# Mutating a nanobody against a Bacteroidales anti-sigma factor antagonist

The starting design is a nanobody set against a largely helical face of an anti-sigma factor antagonist from Bacteroidales.

Target: MEKYEIHSVGSVLDSNTSGDEQAKIVALIEQGHSVALDLSGCSYVSSAGLRVMLYAFKLAKAKSRDVCLVGVSQEVKDVMHMTGFDKFFRFYQTLDELSQP

Starting binder: QVQLQESGGGLVQAGGSLRLSCTTSGFLSDNTIISWFRQAPGEEREFVGAIDVEGGSTDYADSVEGRFTISRDNAKNTFYLQMNSLKTEDTAVYYCARLNLLGSSSSIWDIYDVWGQGTQVTVSS

Here is the predicted structure of the unmutated complex.
Amino acid sequence: MEKYEIHSVGSVLDSNTSGDEQAKIVALIEQGHSVALDLSGCSYVSSAGLRVMLYAFKLAKAKSRDVCLVGVSQEVKDVMHMTGFDKFFRFYQTLDELSQP
Amino acid sequence: QVQLQESGGGLVQAGGSLRLSCTTSGFLSDNTIISWFRQAPGEEREFVGAIDVEGGSTDYADSVEGRFTISRDNAKNTFYLQMNSLKTEDTAVYYCARLNLLGSSSSIWDIYDVWGQGTQVTVSS
């Protein structure tokens, strides 16, 4: 059973916010955690934000860990599907799905 | 500086196999993902699969999972798309594209910053 540290993303993940978010997410992965990115409060993700998520995924995978996405809006999912980004991640609708035994 | 060139397309009967090549020129860092896309006439480009240059791990669209395999020949700077059990709905122009994880861009499609010219695959019934 994969145990995730939860990191809630703010309302926007773009070129202005992505550097700070990357630093926080990377720190969790460097500590040996798998990370659940909670995007339920996030209304917008730019290409810079998508790069952060993919970078974090790749870093976690190198440590035999995972990055999953929670609460991603349909608009963001559609863009990720068109570019193939959705294939890198596991998606959950709610945080409750992560606490399943 | 980096250029991609697809080859190996052609006509094949349903149930058959075909191997596409994506030859790279220039440097590919470990922060690179090579992805395959396809586009049928009148449709948008559709993701097929990807390979992470670091470590060689792959992911595929549901429509091709179990039938298509991506691999790399490091000695020749070449990536392959092995397509087995081909169906008529696999008919499309196939493209390879590069994503640099440490690059930047202003739009989502610009995240793939290098594209090949495409190679036609036609699957007859």

All structures and outcomes here are computed predictions, which real binding may not follow. Numbering runs sequentially along each chain.

The binder's CDR3 covers the target's hydrophobic Leu50, Leu54, Val79, Met82 and Phe85, while its backbone hydrogen-bonds to target Ser47 and Arg51. Nearby, binder Asp52 and Glu54 form salt bridges with target Lys58, and binder Asp62 with target Lys87. Every mutation is in the binder, and each mutant is built from and compared with the running best.

## Ile33Val/Ser107His/Ile111Tyr

In CDR1, Ile33 rests on target Phe88. In CDR3, Ser107 grazes target Ser47, and Ile111 lies against target Arg51 and Phe85. What is the impact of these mutations on binding strength?

Prediction: Binding strength decreases. The mutant cannot be placed reliably. Tyrosine may crowd position 111, but the mutations' effects cannot be separated.

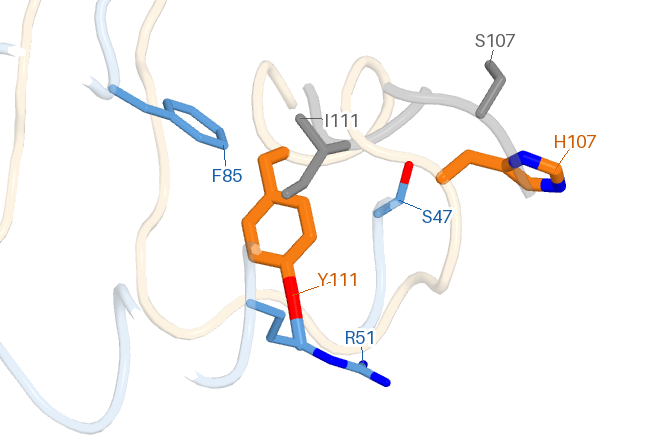
Ile111Tyr and Ser107His near target Ser47, Arg51 and Phe85, with old side chains gray, new ones orange and target residues blue. Throughout, dashed lines are the polar contacts of just the one model drawn; the text follows the consensus of the predictions, so the two can differ.

## Leu99Lys/Ile111Tyr

CDR3's Leu99 and Ile111 both touch target Phe85. Is this pair harmful or helpful?

Prediction: Harmful, apparently. No dependable pose emerges. Either a charge or extra bulk beside the target's nonpolar ring could be responsible.

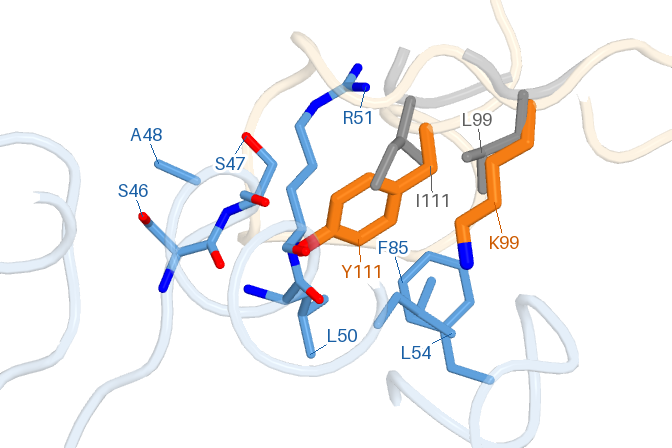
Ile111Tyr and Leu99Lys, laid onto the earlier pose, near target Leu50, Arg51, Leu54 and Phe85.

## Gly103Ser/Ser104Thr/Ser107Gly

In CDR3, Gly103's backbone hydrogen-bonds to target Arg51, while Ser104 and Ser107 brush target Arg51 and Ser47, respectively. Do these mutations affect binding at all?

Prediction: Not really, they are neutral. Ser103 leans on Arg51, Thr104 makes no steady contact, and Gly107's backbone bonds to Ser47. Binder Ser105 loses its side-chain bond to Ser47, so gains and losses may cancel.

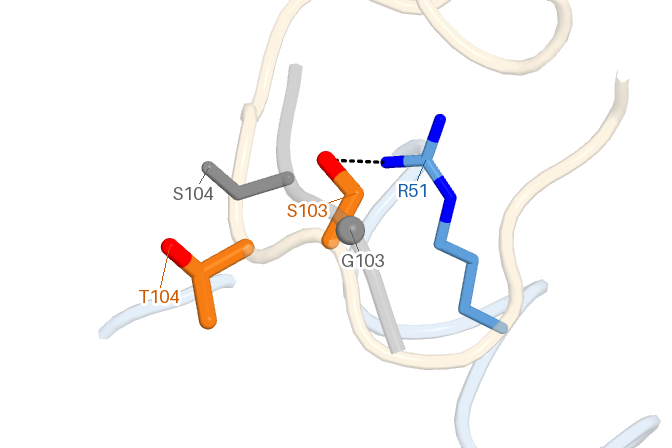
Gly103Ser and Ser104Thr beside target Arg51.

## Gly103Ala

This adds a methyl group where the binder's backbone bonds to target Arg51. Does the mutant bind worse than the running best?

Prediction: No, it binds about the same. Ala103 keeps the bond, suggesting room for a small side chain.

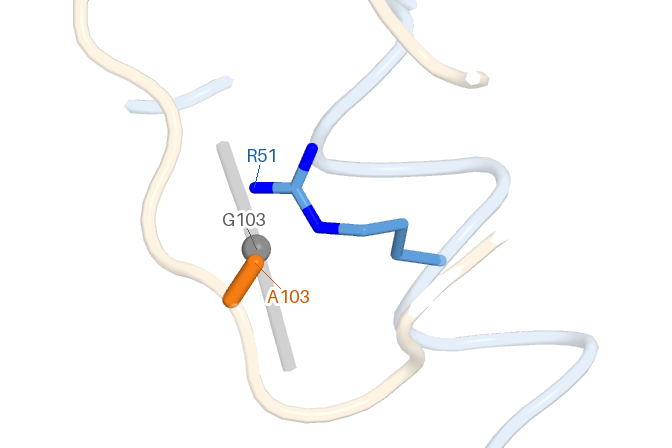
Gly103Ala beside target Arg51.

## Ile111Trp

A large aromatic replaces the isoleucine against target Arg51 and Phe85. How does binding strength respond?

Prediction: It decreases, and the binder's placement becomes uncertain. Together with both Tyr111 mutants, this suggests a space too tight for rings.

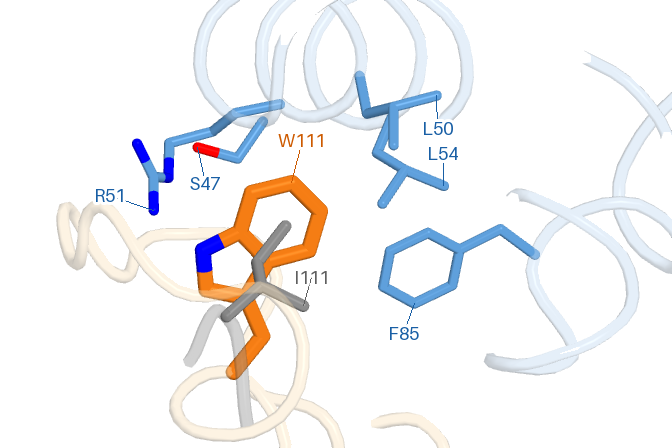
Ile111Trp among target Ser47, Leu50, Arg51, Leu54 and Phe85.

## Gly55Asp

Gly55, in CDR2, has no consistent contact with the target. Is aspartate here harmful or helpful?

Prediction: Helpful, apparently, and this mutant becomes the running best. Asp55 forms a salt bridge with target Lys61, probably extending the match between an acidic loop and a lysine-bearing helix.

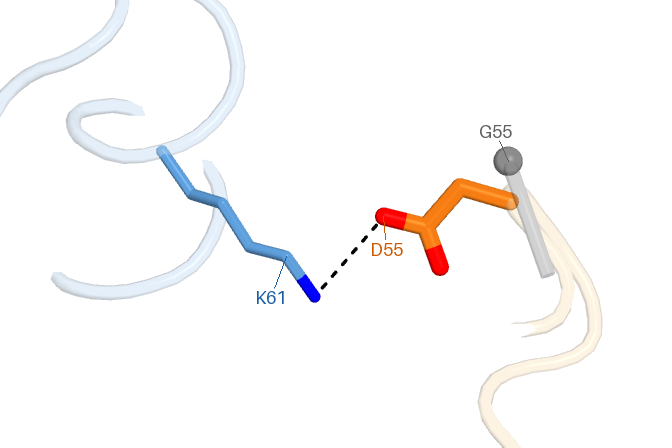
Gly55Asp beside target Lys61.

## Ser107Arg

Ser107 only skims target Ser47. Does a long, positive side chain here do anything to binding?

Prediction: Not really. The binder's backbone gains hydrogen bonds to target Ser47 and Arg51, while Ser105's side chain loses its bond to Ser47. Arg107 bonds through its backbone, which may explain why its side chain matters little.

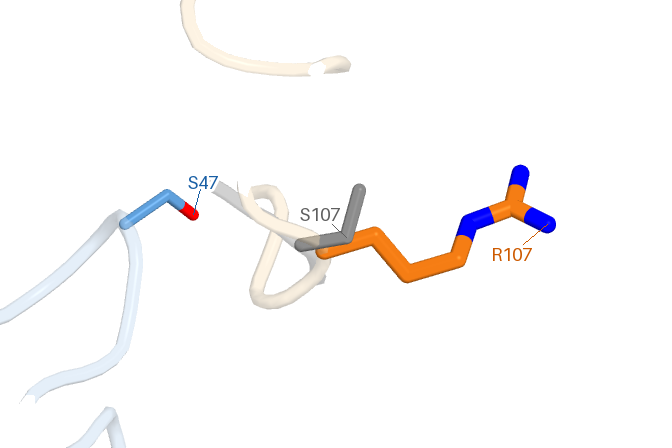
Ser107Arg beside target Ser47.

## Ser105Gly/Ile111Val

CDR3's Ser105 hydrogen-bonds to target Ser47 and Arg51, and Ile111 touches target Arg51 and Phe85. Is binding worse with both side chains trimmed?

Prediction: No, it is about the same. Gly105 retains the backbone bond to Ser47, and Val111 settles against target Ser47, Leu50 and Arg51. The serine hydroxyl seems dispensable.

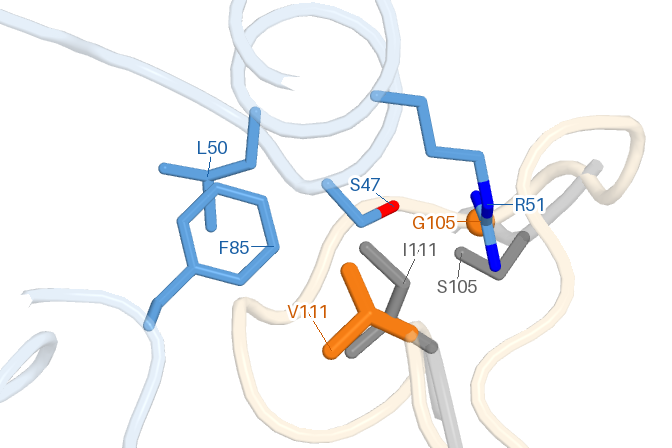
Ile111Val and Ser105Gly near target Ser47, Leu50, Arg51 and Phe85.

## Leu102Tyr/Ser106Asn

In the running best, CDR3's Leu102 and Ser106 lightly touch target Arg51 and Ser47, respectively. What do these mutations do to binding strength?

Prediction: It is unaffected. Tyr102 stays marginal, while Asn106 hydrogen-bonds to target Tyr44 and Ser46. Binder Ser105 loses its side-chain bonds, perhaps offsetting that gain.

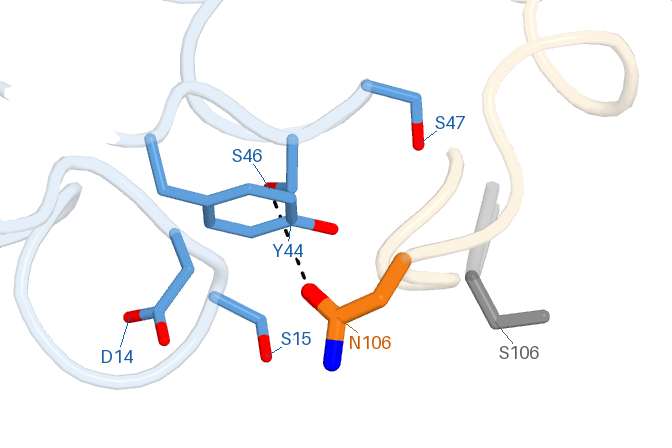
Ser106Asn near target Tyr44, Ser46 and Ser47.

## Leu101Asn

CDR3's Leu101 sits against target Leu54 and Lys58. Is a polar replacement harmful or helpful?

Prediction: Harmful, apparently. Asn101 merely grazes target Arg51, and binder Gly103 and Ser105 lose hydrogen bonds. Leucine's nonpolar packing probably steadies this stretch of loop.

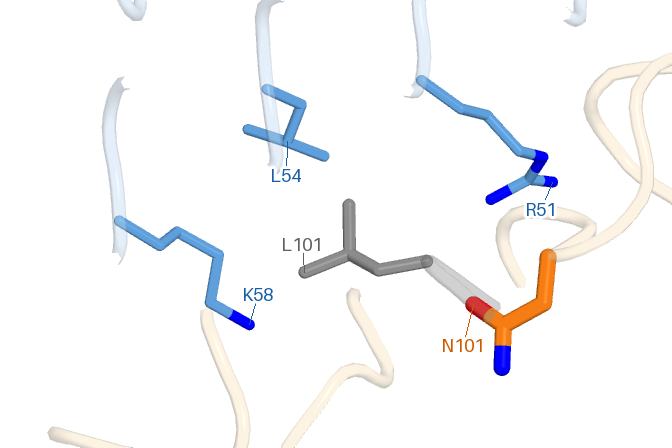
Leu101Asn near target Arg51, Leu54 and Lys58.

## Asn31Leu/Ser107Arg/Ile111Val

CDR1's Asn31 has no steady partner, Ser107 brushes target Ser47, and Ile111 meets target Arg51 and Phe85. Does this combination change binding at all?

Prediction: Yes, it strengthens it, and all three mutations carry forward. Leu31 reaches target Tyr55 and Lys58, Arg107 remains peripheral, and Val111 touches Phe85. New hydrophobic contact is a plausible explanation, but Asn31Leu is not tested alone.

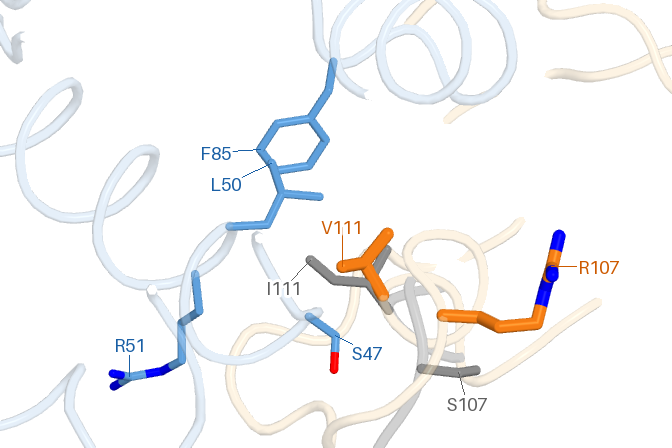
Ile111Val and Ser107Arg near target Ser47, Leu50, Arg51 and Phe85.

## Tyr112Leu

CDR3's Tyr112 presses on target Thr83 and hydrogen-bonds to its backbone. Does the leucine mutant bind worse than the running best?

Prediction: Yes, far worse, with no reliable pose. Leucine lacks both the hydroxyl and the flat ring, so an anchor is probably lost.

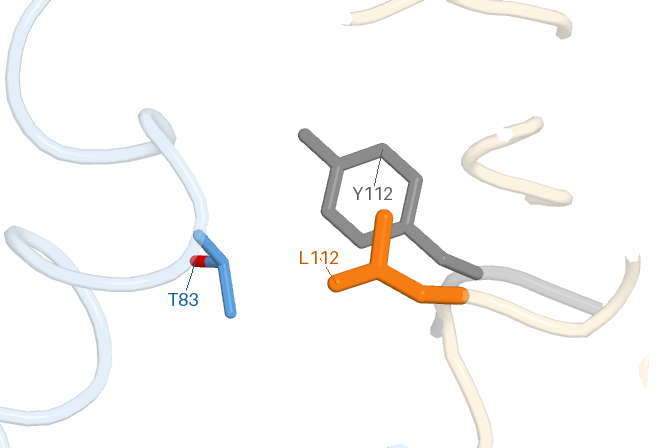
Tyr112Leu beside target Thr83.

## Asp52Pro

CDR2's Asp52 makes a salt bridge with target Lys58. What is proline's impact on binding strength?

Prediction: Binding strength decreases. Pro52 scarcely reaches Lys58. The missing charge is a likely cause, and proline may also strain the loop.

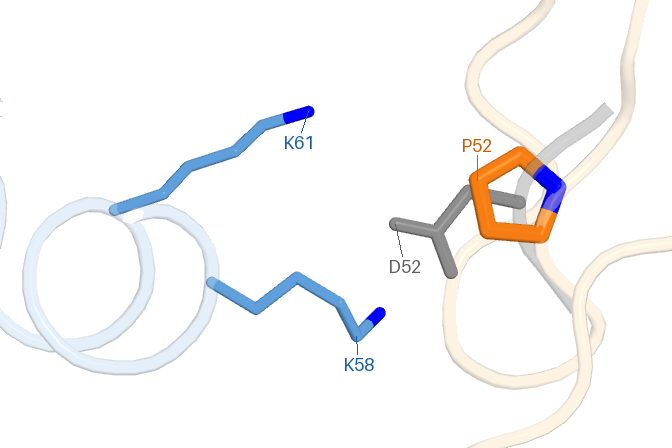
Asp52Pro near target Lys58 and Lys61.

## Leu31Gly/Trp109Ala

Leu31 lies on target Tyr55 and Lys58, while CDR3's Trp109 covers target Met82 and Thr83. Is shrinking both harmful or helpful?

Prediction: Very harmful, apparently. The mutant finds no convincing placement. Lost hydrophobic surface is the likely reason, though each mutation's share is unknown.

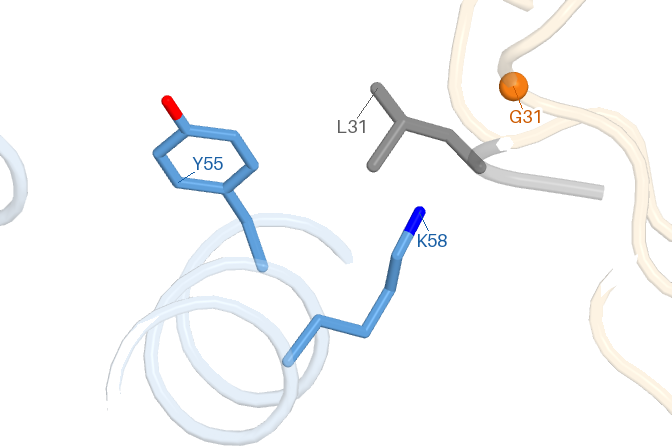
Leu31Gly near target Tyr55 and Lys58.

## Leu101Tyr/Leu102Arg/Ser104Asn

Leu101 now rests on target Arg51 and Leu54, while Leu102 and Ser104 skim target Arg51 and Ala48, respectively. Do these mutations do anything to binding?

Prediction: Yes, they weaken it. Tyr101 contacts target Leu54, Tyr55 and Lys58, Asn104 reaches target Ser15, and Arg102 grazes Arg51. The contacts do not clearly explain the decline, though the arginines might repel each other.

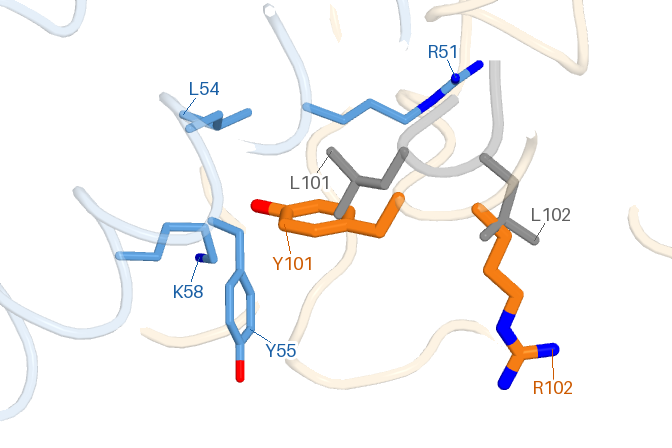
Leu101Tyr and Leu102Arg near target Arg51, Leu54, Tyr55 and Lys58.

## Ser105Thr/Trp109Pro

Ser105's backbone bonds to target Ser47, and Trp109 lies over target Met82 and Thr83. Is this mutant a worse binder than the running best?

Prediction: Yes, much worse, and its pose is uncertain. Both mutants lacking Trp109 fare badly, hinting that its ring matters, although neither isolates it.

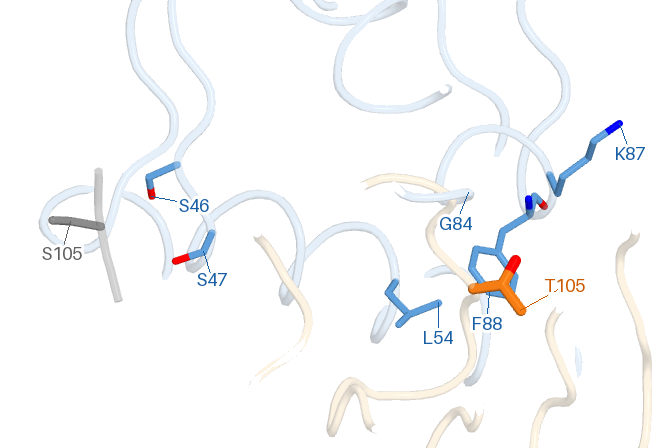
Ser105Thr, laid onto the earlier pose, with target residues including Ser46 and Ser47.

## Asp52Glu/Gly103Tyr

Asp52 pairs with target Lys58, and Gly103 now just reaches target Ala48. How does enlarging both affect binding strength?

Prediction: It decreases sharply. Glu52 bridges to target Lys58 and Lys61, and Tyr103's backbone bonds to target Arg51. However, binder Leu31 leaves target Tyr55, and binder Ser57 loses its bond to Lys61. The added bulk may displace neighboring contacts, with either mutation at fault.

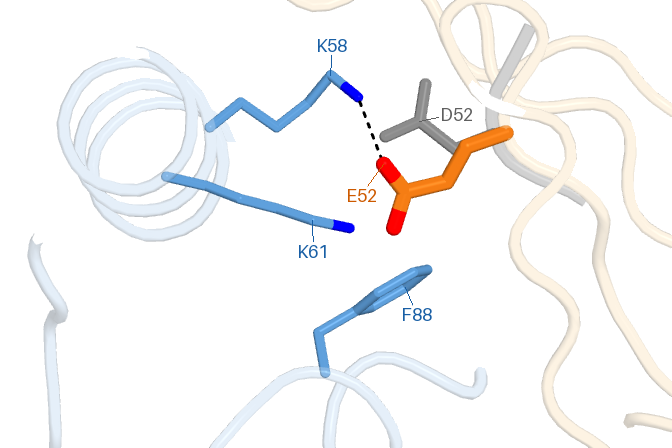
Asp52Glu near target Lys58, Lys61 and Phe88.

## Ile33Met/Ser105Gly

Ile33 now touches target Leu54 and Phe88, and Ser105's backbone bonds to target Ser47. Is this pair harmful or helpful?

Prediction: Very helpful, apparently, and both mutations are kept. Met33 retains isoleucine's partners, binder Ala50 and Asp59 close onto Phe88, and Gly105's backbone bonds to target Ser47 and Arg51. Flexible methionine and glycine may allow a closer fit. Ser105Gly is neutral alongside Ile111Val in an earlier design, but neither mutation is isolated here.

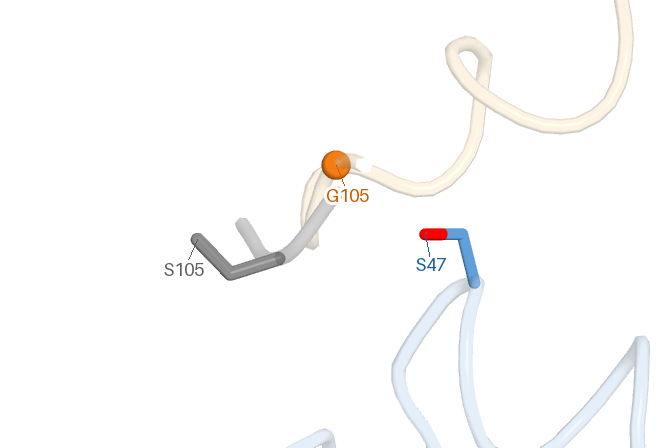
Ser105Gly beside target Ser47, with the old binder laid onto the new pose.

## The overall best design

The best design carries Asn31Leu/Ile33Met/Gly55Asp/Ser105Gly/Ser107Arg/Ile111Val. Its modelled interface is confident, and it is predicted to bind far better than the start.

Final binder: QVQLQESGGGLVQAGGSLRLSCTTSGFLSDLTMISWFRQAPGEEREFVGAIDVEDGSTDYADSVEGRFTISRDNAKNTFYLQMNSLKTEDTAVYYCARLNLLGSGSRIWDVYDVWGQGTQVTVSS

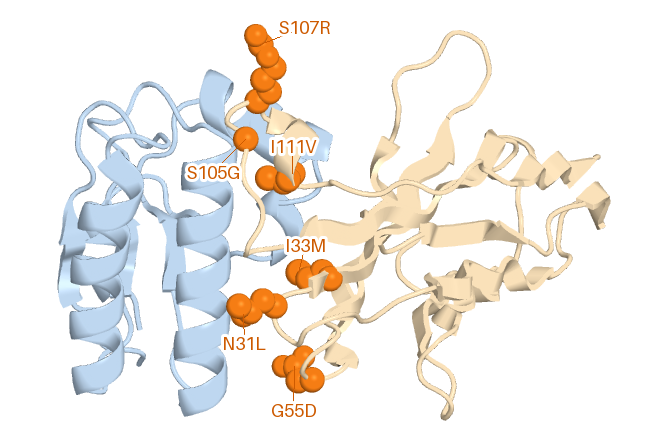
The final complex, with the target pale blue, the binder pale orange and side chains differing from the start as orange spheres.

## What this target wants

The predictions favor moderately sized hydrophobic side chains over the target's Leu50, Leu54, Tyr55, Phe85 and Phe88: leucine at binder positions 31, 99 and 101, methionine at 33, and valine or isoleucine at 111. They also favor keeping binder Tyr112, and probably Trp109, against target Thr83.

Opposite target Lys58 and Lys61, they favor an acidic CDR2, with aspartate at 52 and 55. Binder positions 103 to 107 engage target Ser47 and Arg51 mainly through backbone and tolerate several substitutions, with small residues favored at 103 and 105.

The predictions argue against aromatic rings at 111, asparagine at 101, proline at 52 and leucine at 112. Lysine at 99, tyrosine at 101 or 103, and glutamate at 52 are also suspect, though each appears only alongside other mutations.